# Nanobody replacements against an Anaerocolumna molecular chaperone

The target is a molecular chaperone from an unclassified Anaerocolumna, possibly a single domain of it.

Target sequence: MEEKTLREQQMEALEELDNYLNRLLPAVKSIINELRGEKRADTDELFQAITNGINWTIEVLNRTMEIINESGDAIDKENINIAINKLSISIKEHDDLDKAMVLEKYILPFLSTLKSRIQIVTNIAI

Starting nanobody, numbered sequentially: QVQLQESGGGLVQPGGSLRLSCAASGTSLKWGNLGWYRQAPGKERELVASIAPASSTSYAESVEGRFTISRDNVKNTLYLQMNSLKPEDTAMYYCRDEFDRSWGQGTQVTVSS

Structure prediction before any mutation:
Amino acid sequence: MEEKTLREQQMEALEELDNYLNRLLPAVKSIINELRGEKRADTDELFQAITNGINWTIEVLNRTMEIINESGDAIDKENINIAINKLSISIKEHDDLDKAMVLEKYILPFLSTLKSRIQIVTNIAI
Amino acid sequence: QVQLQESGGGLVQPGGSLRLSCAASGTSLKWGNLGWYRQAPGKERELVASIAPASSTSYAESVEGRFTISRDNVKNTLYLQMNSLKPEDTAMYYCRDEFDRSWGQGTQVTVSS
Repeated sequence: MEEKTLREQQMEALEELDNYLNRLLPAVKSIINELRGEKRADTDELFQAITNGINWTIEVLNRTMEIINESGDAIDKENINIAINKLSISIKEHDDLDKAMVLEKYILPFLSTLKSRIQIVTNIAI
Repeated sequence: QVQLQESGGGLVQPGGSLRLSCAASGTSLKWGNLGWYRQAPGKERELVASIAPASSTSYAESVEGRFTISRDNVKNTLYLQMNSLKPEDTAMYYCRDEFDRSWGQGTQVTVSS
């Protein structure tokens, strides 16, 4: 039985993550507006789903960093750690406006950059 | 239009098993962040189990070890296998796509002798 190489496993994980980001990014954009304005009955549930999605995204990234960083100008681990720490603080403080600010200024740019980088590395067109 | 249809509920004795199904149309469940919720009479709806795109799962403490969430990408269907059922599991059960925020009509599970 032929086993998948590490690189093949990493590439599959990145393709899976790219598909997931198609759904996570719009959800993050939507919740930023809700946290700043008119919350819905399920806004807190959406926020929990988004944090679960961010955590999974980071797990995949950590396991695929070799590929992500192959050609320089890679995702900066220090900026990811700063973003995650700020998000964690906003959650502990139960501060909806701070949650929205962290998502908009730290999380959304990180996810957008990551999606673009994944598409380059996996050769996913447009 | 996303539509979710729960089925598989029923009356079962304590210690019994049921498998709930959630058939989806209008969206693919393969990459969804999906969950099963339940609502007992007079109580708020609570998350019971969830599954992430990479098949990472999470469970409420009250059902861990007894319930298993899974998904069939060919049938575009989410499942909840419920074993060792207890009277406190009696509730209306709902599936949900967390990002589309859709609710089905639910399927009743009643655990009674």

All structures and binding effects here are model predictions, and experiments might show otherwise.

## Gly32 to Leu, Asp97 to Asn

The binder's Gly32 (CDR1) grazes target Arg23, with which Asp97 (CDR3) forms a salt bridge. The mutant ranks about level with the starting design, which remains the current lead. Leu32 packs against Arg23 while Asn97 has no lasting contact, so new packing may offset the lost charge pair.

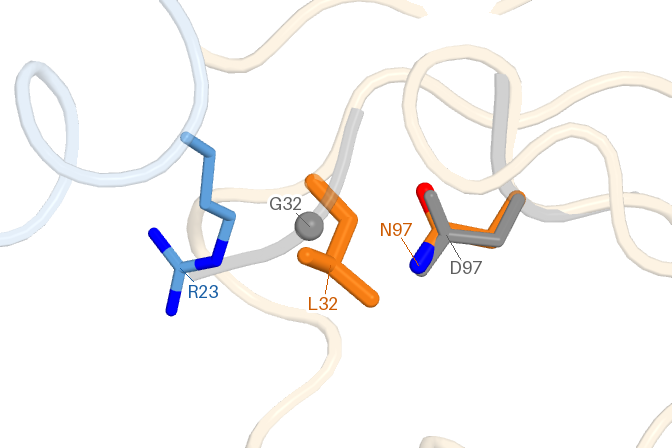
Gly32 to Leu and Asp97 to Asn beside target Arg23, with old side chains gray, new ones orange and target residues blue. Here and below, any dashes link polar atoms that lie close in one sampled model; the text counts only contacts that most of the models share.

## Trp31 to Arg, Asn33 to Trp

In CDR1, Trp31 rests on target Glu16 and Asn19, and Asn33 brushes target Tyr20 and Ala49. The pair is predicted to weaken binding. The pose shifts: Arg31 moves onto target Tyr20 and Trp56, binder Pro53 loses both, and Trp33 finds no steady partner. Tryptophan may be too bulky here.

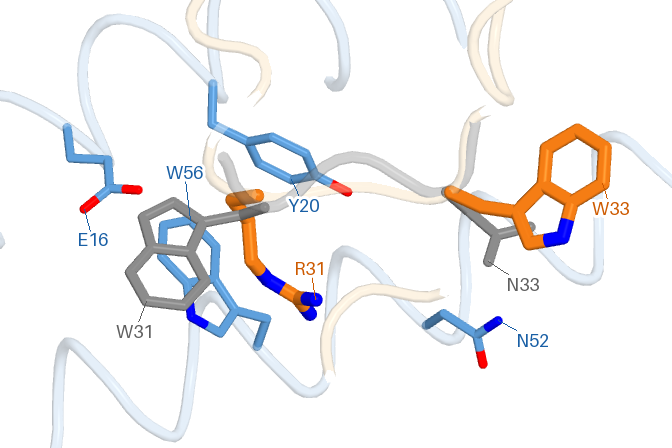
Trp31 to Arg and Asn33 to Trp near target Glu16, Tyr20 and Trp56, with the old binder laid onto the new pose.

## Phe99 to Trp, Arg101 to Lys

In CDR3, Phe99 nestles among target Tyr20, Arg23, Leu24, Ala27, Leu46, Ala49 and Ile50. Arg101 forms salt bridges with target Glu34 and Asp42 and lies against Leu46 and the like-charged Arg40. This mutant ranks far worse, and no reliable pose emerges. The larger ring may not fit, and lysine lacks arginine's broad, hydrogen-bonding tip.

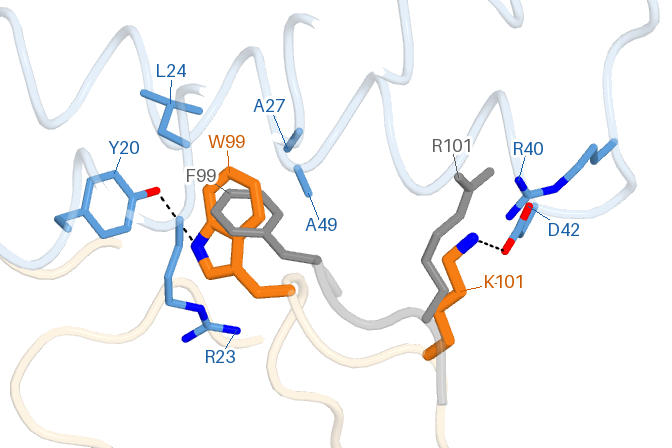
Phe99 to Trp and Arg101 to Lys near target Tyr20, Leu24 and Asp42.

## Pro53 to Glu, Asp100 to Tyr

Pro53 (CDR2) sits against target Tyr20 and Trp56, while Asp100 (CDR3) only skims target Arg23. Predicted binding weakens, and the binder's placement becomes uncertain. A charged glutamate probably suits the aromatic patch less than proline does, though Tyr100 may contribute.

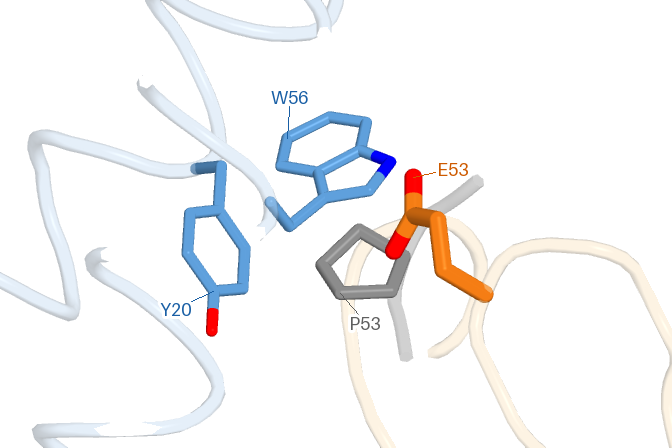
Pro53 to Glu beside target Tyr20 and Trp56.

## Gly32 to Leu, Asn33 to Ser, Phe99 to Val, Arg101 to Val

Gly32 and Asn33 touch the target lightly, whereas Phe99 fills its hydrophobic pocket and Arg101 reaches target Glu34 and Asp42. The mutant ranks much worse and has no dependable pose. The valines are the likelier cause, being short and uncharged.

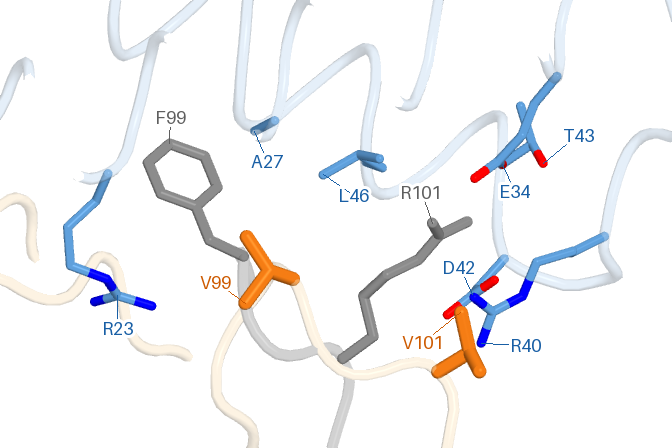
Phe99 to Val and Arg101 to Val, laid onto the earlier pose near target Ala27, Glu34 and Asp42.

## Trp31 to Tyr, Asn33 to Ser, Ser55 to Asp, Asp100 to Leu

Trp31 covers target Glu16 and Asn19, Asn33 and Asp100 make glancing contacts, and Ser55 (CDR2) has no steady one. Predicted binding is essentially unchanged, so the current lead stays. Tyr31 keeps Asn19, Ser33 hydrogen-bonds to target Tyr20, and Asp55 and Leu100 engage nothing consistently. Small gains and losses may cancel.

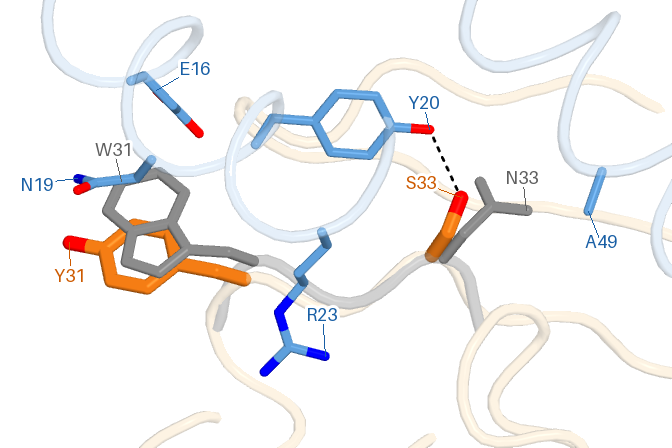
Trp31 to Tyr and Asn33 to Ser near target Glu16, Asn19 and Tyr20.

## Arg96 to Gln, Asp97 to Val, Phe99 to Lys, Arg101 to Ser

Arg96 (CDR3) pairs with target Asp42 and Glu45, Asp97 with Arg23, and Arg101 with Glu34 and Asp42, while Phe99 occupies the pocket. Binding is predicted to weaken sharply, with no trustworthy pose. Removing the salt bridges while putting a charge at the hydrophobic site probably leaves CDR3 little to hold.

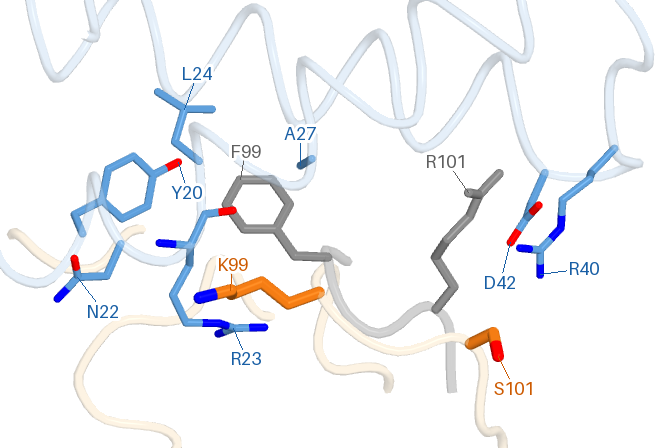
Phe99 to Lys and Arg101 to Ser, laid onto the earlier pose near target Tyr20, Leu24 and Asp42.

## Ala52 to Leu, Ser56 to Tyr

Neither of these small CDR2 residues touches the target steadily. The mutant ranks far better and becomes the current lead. Leu52 packs against target Tyr20 and Trp56, and binder Tyr56 against target Trp56 and Glu59. The larger side chains apparently bury aromatic surface that the small ones could not reach.

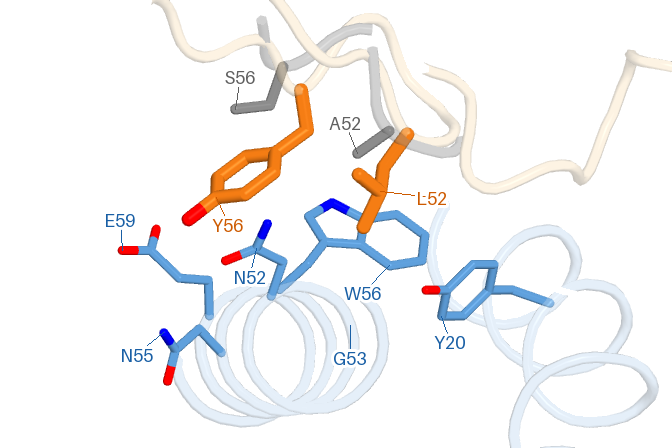
Ala52 to Leu and Ser56 to Tyr near target Tyr20, Trp56 and Glu59.

## Gly32 to Leu, Glu98 to Asn

Gly32 lightly touches target Tyr20 and Arg23, and Glu98 (CDR3) lies against target Ala49. The mutant ranks worse than the current lead. Leu32 packs on Arg23 and Asn98 keeps Ala49. Binder Asp100 loses a salt bridge to Arg23, while Arg96 gains one to target Glu45. These contacts do not clearly explain the decline.

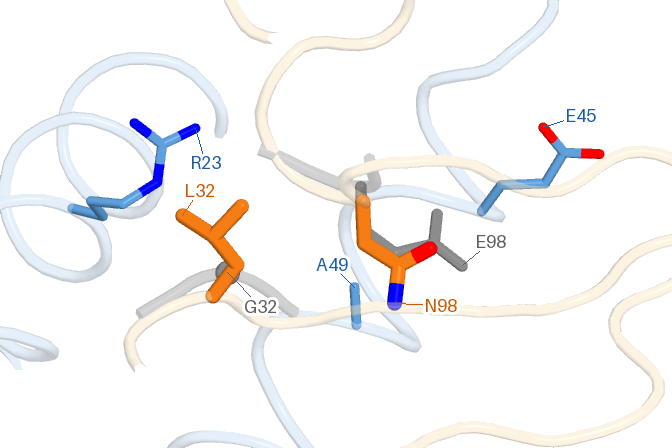
Glu98 to Asn and Gly32 to Leu near target Arg23, Glu45 and Ala49.

## Gly32 to Val, Tyr56 to Asn

Gly32 skims target Tyr20 and Arg23, while binder Tyr56 leans on target Trp56 and Glu59. The replacements are predicted to weaken binding greatly. Val32 meets Arg23, but Asn56 scarcely reaches the tyrosine's partners, and binder Leu52 loses Tyr20. Losing the ring is the likely cause, although valine's share is not isolated.

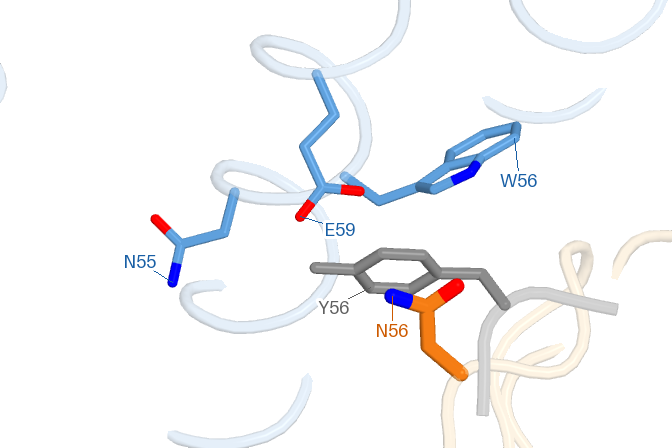
Tyr56 to Asn near target Asn55, Trp56 and Glu59.

## Lys30 to Arg, Trp31 to Tyr, Gly32 to His, Ser55 to Asp

Lys30 (CDR1) and Ser55 have no steady partners, Trp31 now rests on target Asn19, and Gly32 grazes Tyr20 and Arg23. This set is predicted to strengthen binding and becomes the current lead. Tyr31 spans target Glu16 and Asn19, and His32 both packs against Arg23 and hydrogen-bonds to it. Arg30 and Asp55 remain unengaged. Elsewhere, binder Arg45 pairs with target Glu45, and Pro53 reaches Glu16. Histidine's dual contact plausibly helps, but no single replacement can be credited.

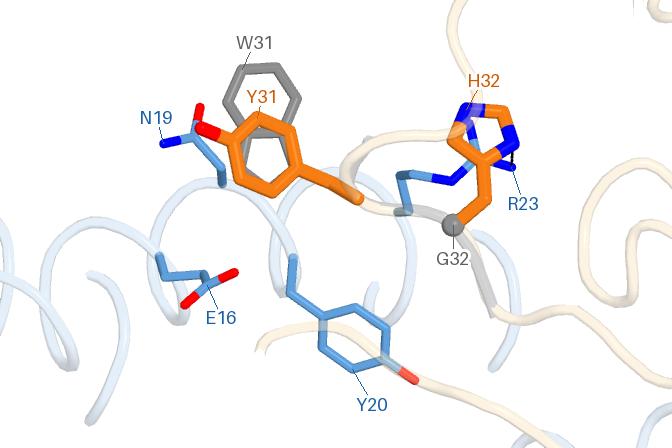
Trp31 to Tyr and Gly32 to His near target Glu16, Asn19 and Arg23.

## Asn33 to Ser, Arg96 to Ala

In the current lead, Asn33 packs against target Tyr20 and hydrogen-bonds to it and to the Ala49 backbone. Arg96 forms a salt bridge with target Asp42. The mutant ranks better, and both replacements are carried forward. Ser33 keeps the Tyr20 hydrogen bond, Ala96 has no steady contact, and binder Leu52 leaves target Asn52. Framework Trp103 now hydrogen-bonds to Asp42 and packs against it and target Glu45, perhaps using room the arginine vacates.

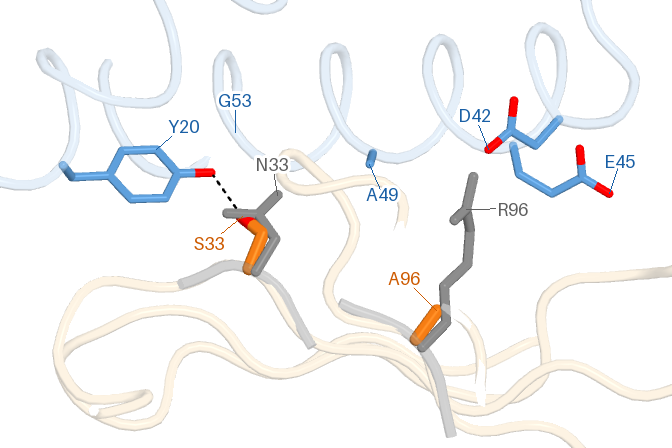
Asn33 to Ser and Arg96 to Ala near target Tyr20, Asp42 and Glu45.

## Tyr31 to Val, His32 to Glu, Leu52 to Tyr, Asp97 to Gln

Tyr31 covers target Glu16 and Asn19, His32 and Asp97 hold Arg23, and Leu52 sits on target Tyr20 and Trp56. Together the replacements weaken predicted binding. Glu32 forms a salt bridge with Arg23, and Tyr52 adds target Asn52 to the leucine's contacts. However, Val31 only brushes Tyr20, Gln97 disengages, and binder Ser33 trades its hydrogen bond for packing. The losses seem to outweigh the gains.

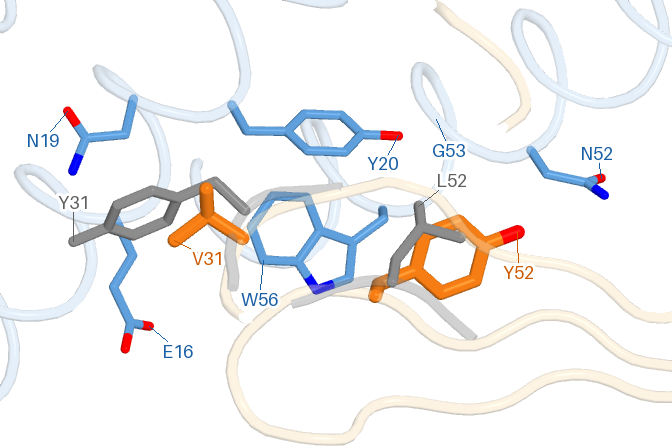
Leu52 to Tyr and Tyr31 to Val near target Glu16, Asn19, Tyr20 and Trp56.

## Asp97 to Pro, Glu98 to Gln, Phe99 to Tyr, Arg101 to Lys

Asp97 pairs with target Arg23, Glu98 touches Ala49, Phe99 fills the pocket, and Arg101 bridges Glu34 and Asp42. The mutant ranks far worse. In a shifted pose, Tyr99 retains only Tyr20, Arg23 and Ala27, and Lys101 only Asp42. Pro97 and Gln98 make little contact, and framework Arg45, Leu47 and Trp103 lose interactions. The tyrosine hydroxyl may be unwelcome in the pocket, though proline could also distort the loop.

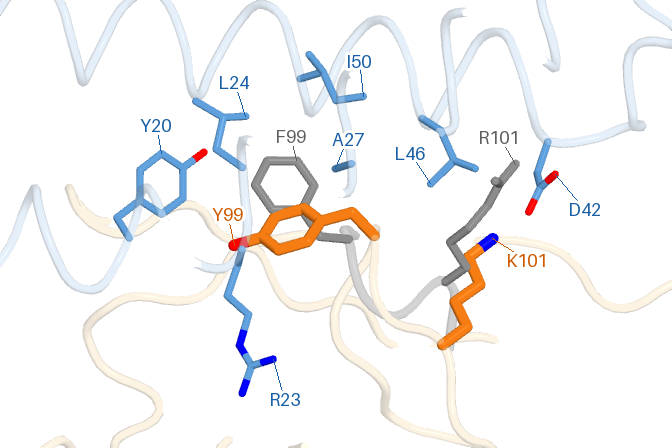
Phe99 to Tyr and Arg101 to Lys near target Leu24, Asp42, Leu46 and Ile50.

## Tyr56 to Glu, Arg101 to Tyr

Binder Tyr56 rests on target Trp56 and Glu59, while Arg101 pairs with target Glu34 and Asp42. Predicted binding falls steeply, and no convincing pose is found. Glutamate would put like charge beside Glu59, and tyrosine cannot form salt bridges, so both replacements may hurt.

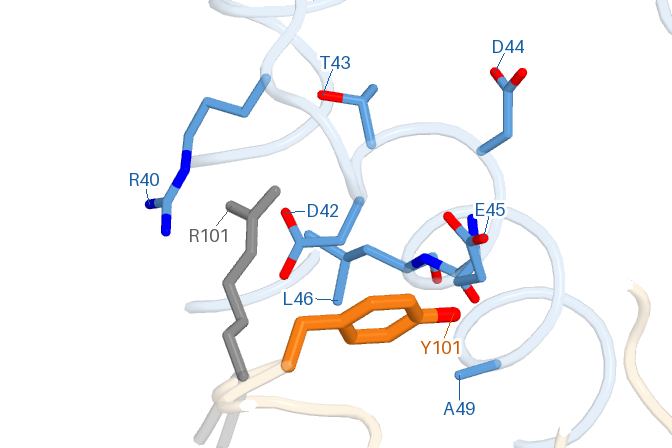
Arg101 to Tyr, laid onto the earlier pose near target Arg40, Asp42 and Leu46.

## Tyr31 to Arg, Ser33 to Gly, Leu52 to Thr, Asp100 to Ser

Tyr31 lies on target Glu16 and Asn19, Ser33 hydrogen-bonds to Tyr20, Leu52 packs against target Tyr20 and Trp56, and Asp100 skims Arg23. The mutant ranks worse. Arg31 and binder Arg30 gain salt bridges to Glu16, but Thr52 touches only target Asn52, and Gly33 and Ser100 hold nothing. Framework Tyr37, Arg45 and Leu47 also lose contacts. The new charge pairs apparently cannot replace the lost packing.

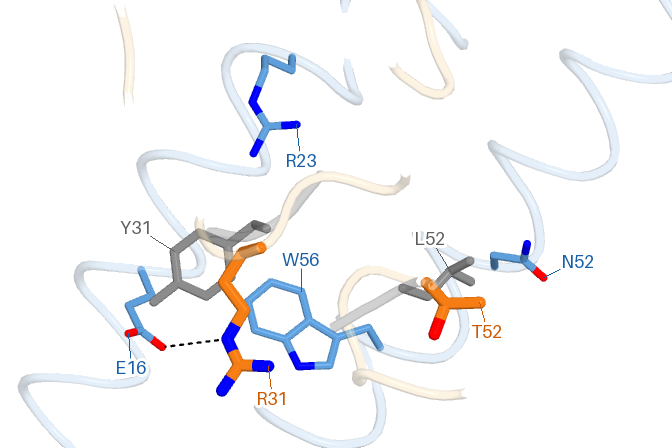
Tyr31 to Arg and Leu52 to Thr near target Glu16, Asn52 and Trp56, with the old binder laid onto the new pose.

## The best design and what the target favors

The best design is the lead produced by Asn33 to Ser and Arg96 to Ala. It also carries Arg30, Tyr31, His32, Leu52, Asp55 and Tyr56, ranks far better than the start, and has a confidently predicted interface.

Final sequence: QVQLQESGGGLVQPGGSLRLSCAASGTSLRYHSLGWYRQAPGKERELVASILPADYTSYAESVEGRFTISRDNVKNTLYLQMNSLKPEDTAMYYCADEFDRSWGQGTQVTVSS

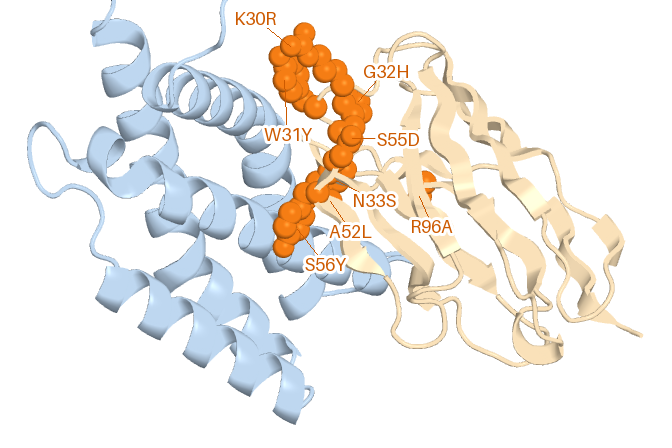
The final complex, with the target pale blue, the binder pale orange and side chains that differ from the start as orange spheres.

The predictions favor keeping binder Phe99 in the pocket around target Leu24, Leu46 and Ile50, and Arg101 against target Glu34 and Asp42. Every mutant replacing Arg101 ranks far worse, though always alongside other replacements, and Phe99 never changes without it. The largest gain comes from covering target Tyr20 and Trp56 with binder Leu52 and Tyr56, alongside Pro53.

In CDR1, the models favor an aromatic residue at 31, histidine at 32 facing target Arg23, and a small hydrogen-bonding residue at 33. Asp97 also holds Arg23 but appears less essential. Alanine suffices at 96, with framework Tyr37, Arg45, Leu47 and Trp103 meeting the target around Asp42, Glu45 and Gln48.

The predictions argue against even conservative replacements of the Phe99 and Arg101 pair, bulk at 33, and small polar or acidic side chains where CDR2 meets the target's aromatic patch.